# A nanobody meets a RelE/StbE toxin

The starting design is a 123-residue nanobody that sets its CDR2 loop against the target's helices, while CDR3 spans a strand and a helix. The target is a type II toxin-antitoxin mRNA interferase toxin of the RelE/StbE family, from Peptoniphilaceae.

Target sequence: MRVIYSEKSLKSLKKLDKPIQKMIIHYMEKVGQLEEPRARGKALSANLRGFWRYRVSNYRIICEIDDDKLIICVVEVDHRKNIYKC

Starting design: EVQLVESGGGLVQPGGSLRLSCAASGFNFDNYNSSWVRQAPGKGLEWVATIMAALGITDYVDSVKGRFTISRDNAKKSLYLQMNSLRAEDTAVYYCAAIDKHYYTSNGNFDYRGQGTLVTVSS

Structure prediction before any mutation:
Amino acid sequence: MRVIYSEKSLKSLKKLDKPIQKMIIHYMEKVGQLEEPRARGKALSANLRGFWRYRVSNYRIICEIDDDKLIICVVEVDHRKNIYKC
Amino acid sequence: EVQLVESGGGLVQPGGSLRLSCAASGFNFDNYNSSWVRQAPGKGLEWVATIMAALGITDYVDSVKGRFTISRDNAKKSLYLQMNSLRAEDTAVYYCAAIDKHYYTSNGNFDYRGQGTLVTVSS
């Protein structure tokens, strides 16, 4: 699957140190190359149903996966210790 | 009309240097990630380097790390590749390529690609 980044996720990534940005991008590229991209993630529930979470170091990566378009959309990137208000 | 025009190719000895340029027009350069890809004689396209528009991150294929430097100038709508310590295996047609800033790619699904510039490394 191809990985794309929303405007929100690009803004969040831009605030991080360059090595961390590169680490997250390379991790997600590997996820997109897996036979089963969902196997490395966790399905979210309740008000985030339909989204998937990946973890890279101390960061959460929230995605939508579109099987018809073969796209993984990174919609959010945040630090695990941050309070998340979605 | 979208155009990507490469220049700066030529014949150079092993160990030499070249600087490639790519002039972009007909699209919003700031909204596109830029890459260099190359095609050696008798081979397929190989990704060489990417610079991301939004993040400024650069990335390189392992075989050129430490020798090649990608850069961009948004005011001039230009992409550059500084190639140092050139080797015979760097001989190829080099293409400038662009993809929407929301995509990262090291493996070659690009929205636009230029006509290429030939680099020959030979003694």
């Amino acid at each position: 699957m191809r990985v794309i980044y929303s405007e929100k996720s690009l803004k969040s990534l831009k605030k991080l140190d360059k090595p961390i940005q590169k680490m997250i991008i390379h991790y997600m590229e590997k996820v997109g190359q897996l036979e089963e991209p969902r196997a490395r993630g966790k399905a979210l529930s309740a008000n985030l149903r339909g989204f998937w979470r990946y973890r890279v170091s101390n960061y959460r990566i929230i995605c939508e996966i579109d099987d018809d378009k073969l796209i993984i959309c990174v919609v959010e990137v945040d630090h695990r210790k941050n309070i998340y208000k979605c | 009309e979208v155009q990507l025009v490469e220049s700066g190719g030529g014949l150079v000895q092993p160990g030499g240097s070249l600087r490639l340029s790519c002039a972009a027009s007909g699209f919003n350069f700031d909204n596109y990630n830029s890459s260099w890809v190359r095609q050696a004689p008798g081979k397929g396209l190989e990704w060489v380097a990417t610079i991301m528009a939004a993040l400024g991150i650069t990335d390189y294929v392992d075989s050129v790390k430490g020798r090649f430097t990608i850069s961009r100038d948004n005011a001039k709508k230009s992409l550059y590749l500084q190639m140092n310590s050139l080797r015979a295996e760097d001989t190829a047609v080099y293409y400038c390529a662009a993809i929407d800033k929301h995509y990262y790619t090291s493996n070659g699904n690009f929205d636009y690609r230029g006509q290429g510039t030939l680099v020959t490394v030979s003694s």

Numbering is sequential along each chain and follows no antibody scheme. Every structure here is predicted, and every binding outcome is computed from those models rather than measured. Each design mutates the parent sequence, meaning the best nanobody so far.

## CDR3 beside the strand

N109E replaces an asparagine that makes a backbone hydrogen bond to target Arg2. Predicted affinity is essentially unchanged, and the parent sequence stays. Glu109 forms a salt bridge with Arg2, whose benefit may be offset by the cost of drawing charges out of water.

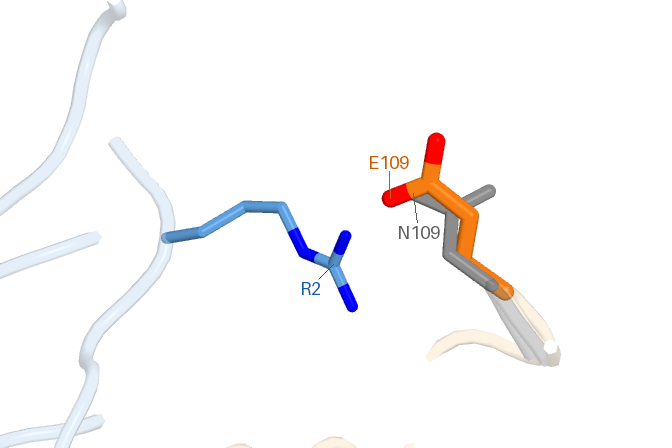
N109E beside target Arg2, with the old side chain gray, the new one orange and the target blue. These views use one predicted model apiece and draw its polar contacts as dashes; some don't hold up in repeat predictions, and the text doesn't count them.

## Contacts across both loops

L55W, D59Q and H102S come together. Leu55 rests on target Leu10, Leu13 and Lys14, with a backbone hydrogen bond to Lys18. Asp59 hydrogen-bonds to target His26, while His102 lies along target Tyr5, Ser6 and Glu7. The design ranks far worse. No reliable pose emerges, and the effects of added bulk, lost charge and a shortened side chain cannot be separated.

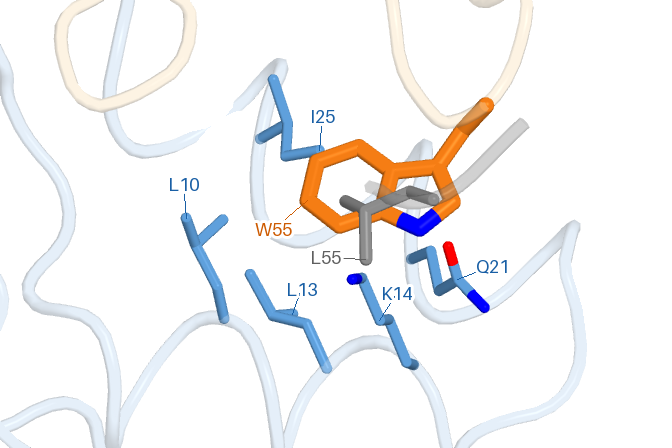
L55W among target Leu10, Leu13, Lys14, Gln21 and Ile25.

M52L changes a CDR2 methionine lying against target Ile25. Predicted affinity falls, and the nanobody's placement becomes uncertain. Both residues are hydrophobic, so branched leucine may simply fit less well than flexible methionine.

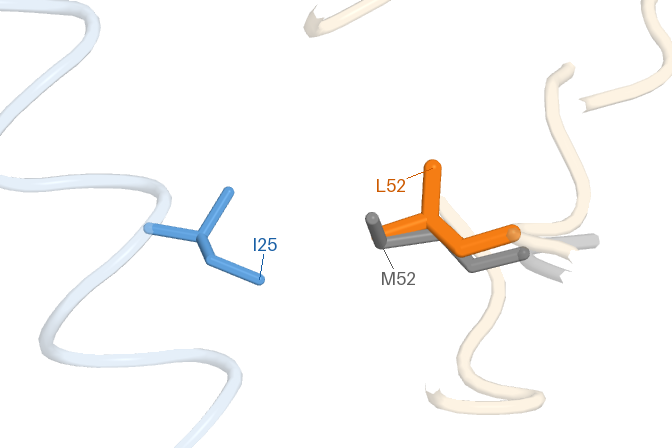
M52L beside target Ile25.

I57Q puts a polar amide where CDR2's isoleucine meets target Gln21 and Lys22. This is predicted to weaken binding. There is no dependable pose, but the carbon stretches of those target side chains may prefer a nonpolar neighbor.

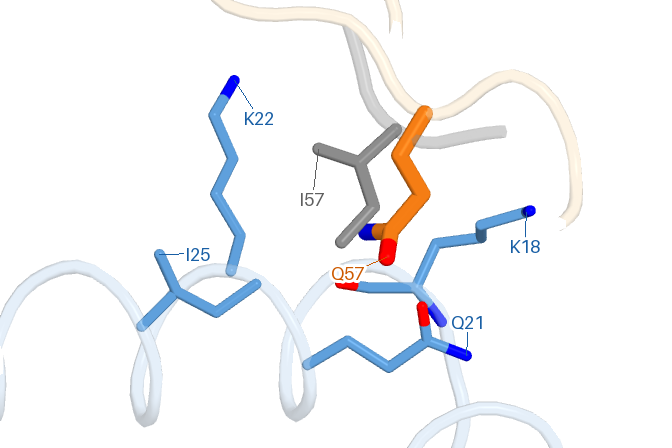
I57Q laid onto the parent's pose, near target Lys18, Gln21, Lys22 and Ile25.

H102R replaces the CDR3 histidine that pairs backbones with target Tyr5 and hydrogen-bonds to Glu7. The design ranks worse. Although arginine could in principle pair with glutamate, the model settles on no clear arrangement, leaving the cause open.

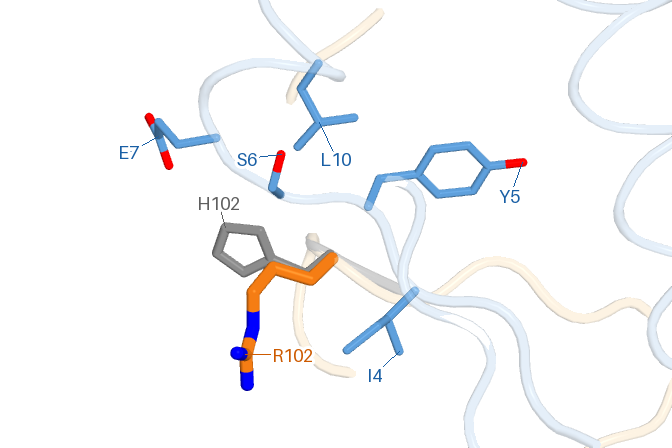
H102R near target Ile4, Tyr5, Ser6, Glu7 and Leu10.

## The helical face

I57W brings a large aromatic ring to the isoleucine's site on target Gln21 and Lys22. Predicted affinity rises, and this becomes the parent sequence. Trp57 covers target Lys18, Gln21, Lys22 and Ile25 and hydrogen-bonds to Gln21. It probably helps by combining a broad nonpolar face with a hydrogen-bond donor, which neither isoleucine nor glutamine does.

Elsewhere, binder Met52 leaves target Ile25, Tyr104 reaches target His26, and Ser106 gains backbone and side-chain hydrogen bonds to target Glu29.

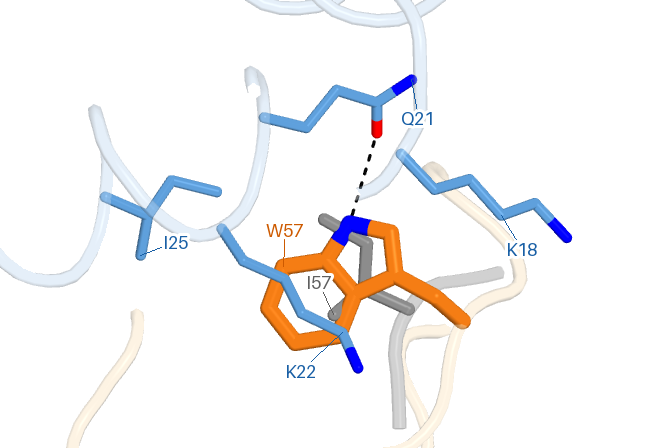
I57W against target Lys18, Gln21, Lys22 and Ile25.

Y104N removes the CDR3 ring lying across target Ile25, His26 and Glu29. Predicted affinity falls sharply, with no trustworthy pose. A short amide probably cannot replace tyrosine's broad contact.

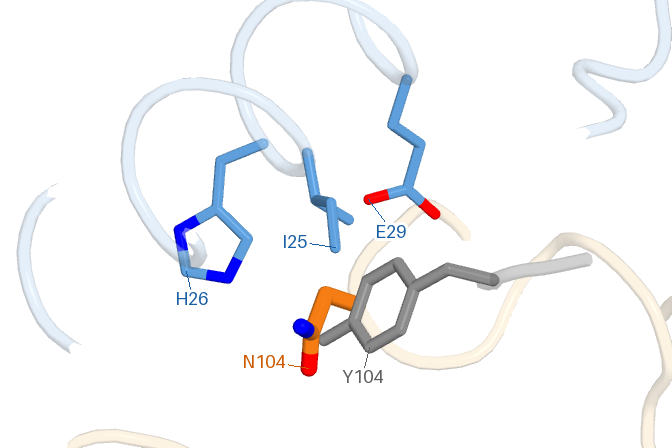
Y104N laid onto the parent's pose, near target Ile25, His26 and Glu29.

A54V enlarges a CDR2 alanine that only grazes target Leu10 and Lys14. The design ranks better, so the mutation is carried forward. Val54 merely brushes target Lys14, and the contacts do not explain the gain.

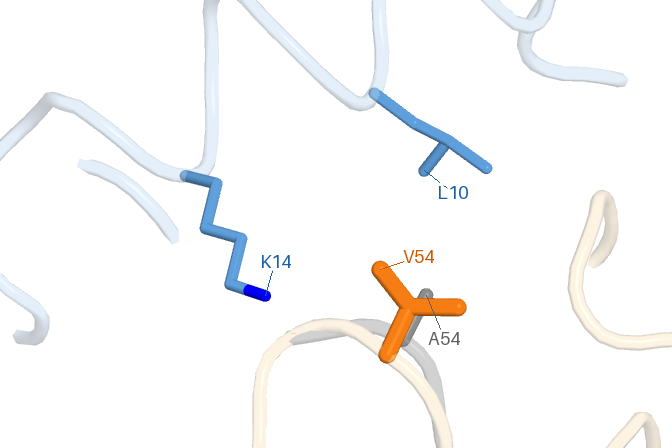
A54V beside target Leu10 and Lys14.

V54R, L55V and N109Q alter that light contact, Leu55's packing against target Leu13 and Lys14, and the residue bonded to target Arg2. This design is predicted to bind much more weakly and cannot be placed reliably. Arginine might repel target Lys14, or valine might fall short of the helix, but neither is tested alone.

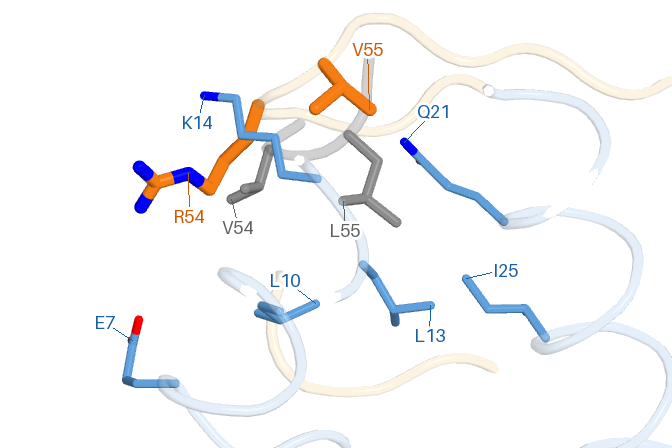
L55V and V54R laid onto the parent's pose, near target residues including Leu10, Leu13 and Lys14.

## CDR3 against the helix

Y104D substitutes a small acid for the tyrosine on target Ile25, His26 and Glu29. It ranks far worse and yields no convincing pose. Lost packing and repulsion from target Glu29 are plausible causes.

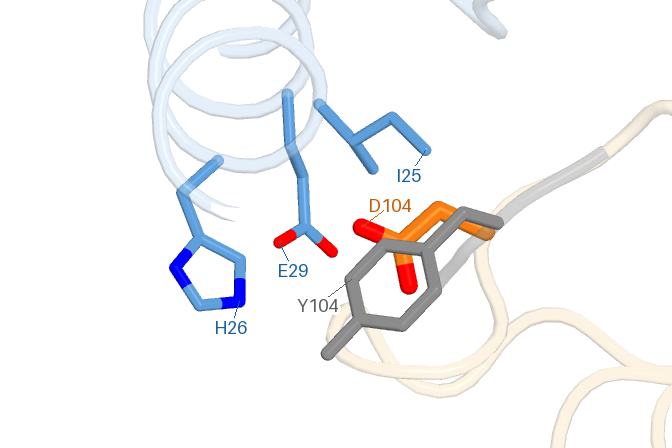
Y104D laid onto the parent's pose, near target Ile25, His26 and Glu29.

Y104F keeps the ring that meets these residues and deletes only its hydroxyl. Predicted affinity falls steeply. Phe104 still touches target Ile25 and Glu29 but loses His26, and binder Ser106 loses its side-chain bond to Glu29. The hydroxyl may help seat this whole stretch of loop, so a conservative mutation need not be a mild one.

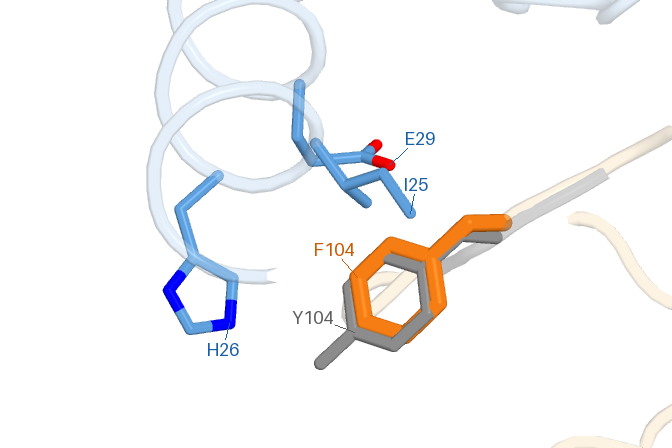
Y104F against target Ile25, His26 and Glu29.

Y104G takes the entire side chain off the same patch. The design ranks worse, though the drop is smaller than with phenylalanine. Gly104 only skims the target, binder Ser106 loses both bonds to target Glu29, and binder Thr105 gains a backbone bond there. Glycine's flexibility may let the loop rearrange and partly compensate.

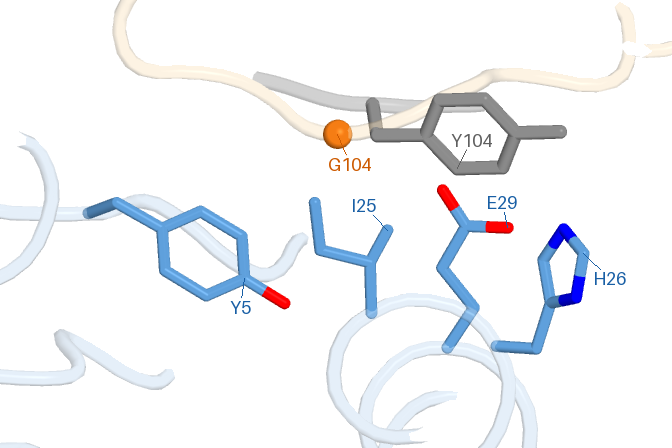
Y104G near target Tyr5, Ile25, His26 and Glu29.

## Strand and helix together

Y103W, Y104T and N107D span both surfaces. Tyr103 lies on target Arg2 and Ile4, Tyr104 holds its helix patch, and Asn107 sits at the fringe of target Glu29 and Gln33. The combination is predicted to weaken binding greatly, leaving no clear pose. Losing Tyr104 could suffice, given the single mutations, but the others may contribute.

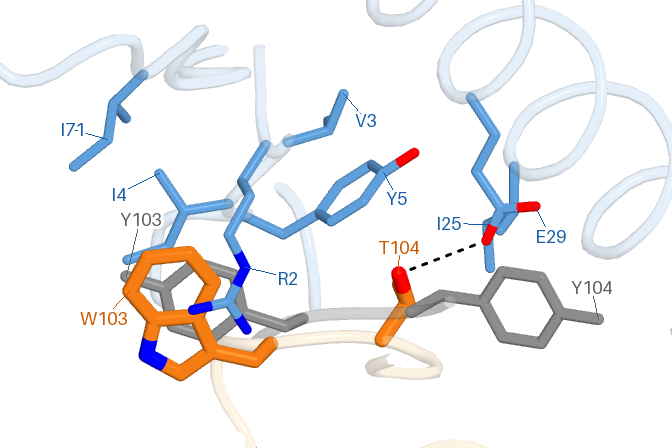
Y103W and Y104T near target residues including Arg2, Ile4, Ile25 and Glu29.

W57I, H102R and N109P replace the tryptophan spanning target Lys18 to Ile25, the histidine now touching target Ile4, Tyr5, Glu7 and Leu10, and the asparagine at target Arg2. The design ranks far worse.

Ile57 keeps only target Lys18 and Lys22, and Tyr104 loses target His26, despite added packing elsewhere in CDR2. Arg102 and Pro109 retain their backbone bonds. Giving up tryptophan is a likely cost, although it is not isolated here.

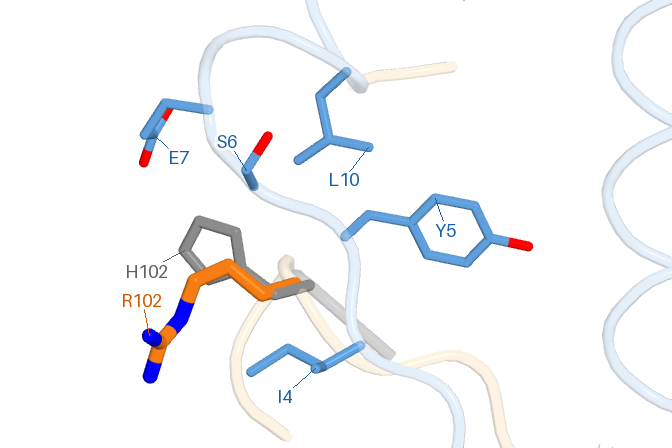
H102R beside target Ile4, Tyr5, Ser6, Glu7 and Leu10.

H102R, Y103I and N107S change that same histidine, the tyrosine on target Arg2 and Ile4, and the asparagine grazing target Glu29 and Gln33. The design is predicted to bind more tightly, and all three enter the parent sequence.

Arg102 touches target Ile4 and keeps the backbone pairing with Tyr5, but loses Glu7 and Leu10. Ile103 preserves tyrosine's packing partners, and Ser107 gains a hydrogen bond to target Gln33. That bond may help, as may isoleucine's preference for extended backbones. No single mutation earns the credit, and H102R alone ranks worse in the starting design, so context may matter.

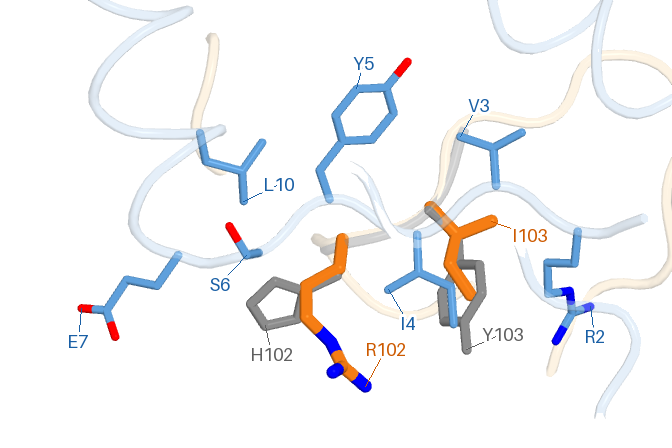
H102R and Y103I along target Arg2 through Glu7, with Leu10.

W57Y, Y104L and S106N alter the tryptophan bonded to target Gln21, the tyrosine over target Ile25, His26 and Glu29, and the serine bonded to Glu29. Predicted affinity falls a long way. Tyr57 loses target Gln21, Leu104 shifts to target Tyr5, Leu10 and Ile25, and Asn106 finds no lasting partner. Binder Asp59 also loses target His26, and Ile103 loses target Ile4, suggesting a widely disturbed fit with no single identifiable cause.

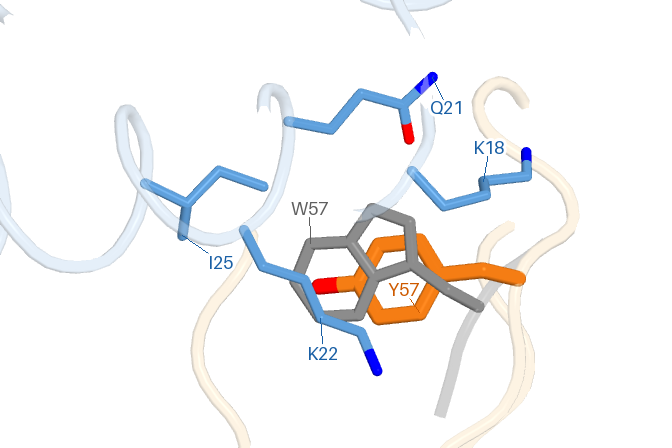
W57Y against target Lys18, Gln21, Lys22 and Ile25.

I103P puts proline where isoleucine meets target Arg2 and Ile4. The design ranks far worse and has no reliable pose. Proline restricts the backbone and lacks an amide hydrogen, so it may disrupt the neighboring pairing of binder Arg102 with target Tyr5.

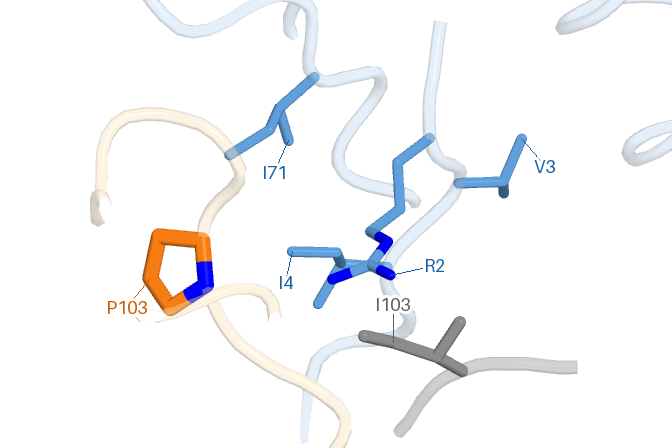
I103P laid onto the parent's pose, near target Arg2, Val3, Ile4 and Ile71.

## The whole interface

The best design carries A54V, I57W, H102R, Y103I and N107S. It ranks far better than the start, and its interface is predicted with confidence.

Best design: EVQLVESGGGLVQPGGSLRLSCAASGFNFDNYNSSWVRQAPGKGLEWVATIMAVLGWTDYVDSVKGRFTISRDNAKKSLYLQMNSLRAEDTAVYYCAAIDKRIYTSSGNFDYRGQGTLVTVSS

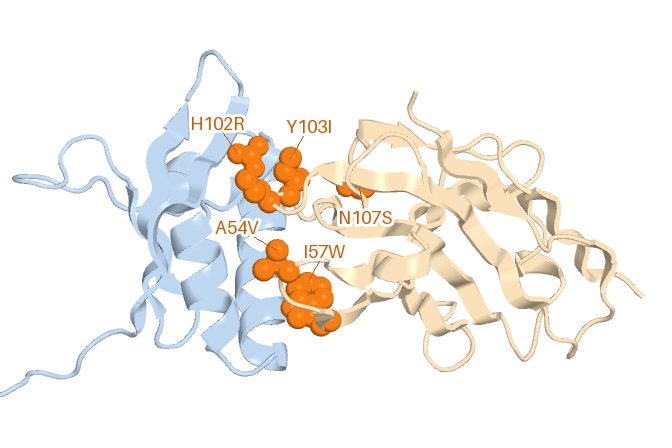
The final complex, with the target pale blue, the binder pale orange and side chains differing from the start as orange spheres.

On the target's helices, the predictions favor aromatics with a polar group: binder Trp57 across target Lys18, Gln21, Lys22 and Ile25, and binder Tyr104, hydroxyl included, over target Ile25, His26 and Glu29. Around them, the best binder has nonpolar Val54 and Leu55, while its short polar Asp59, Ser106 and Ser107 bond to target His26, Glu29 and Gln33, respectively. Of these supporting residues, only Val54 is tested alone.

Along the target's strand, the models favor backbone pairing at binder position 102 and a packing side chain, such as isoleucine or tyrosine, at 103. A salt bridge from 109 brings no clear gain. The predictions argue against leucine at 52, glutamine at 57, proline at 103 and every tested replacement for Tyr104.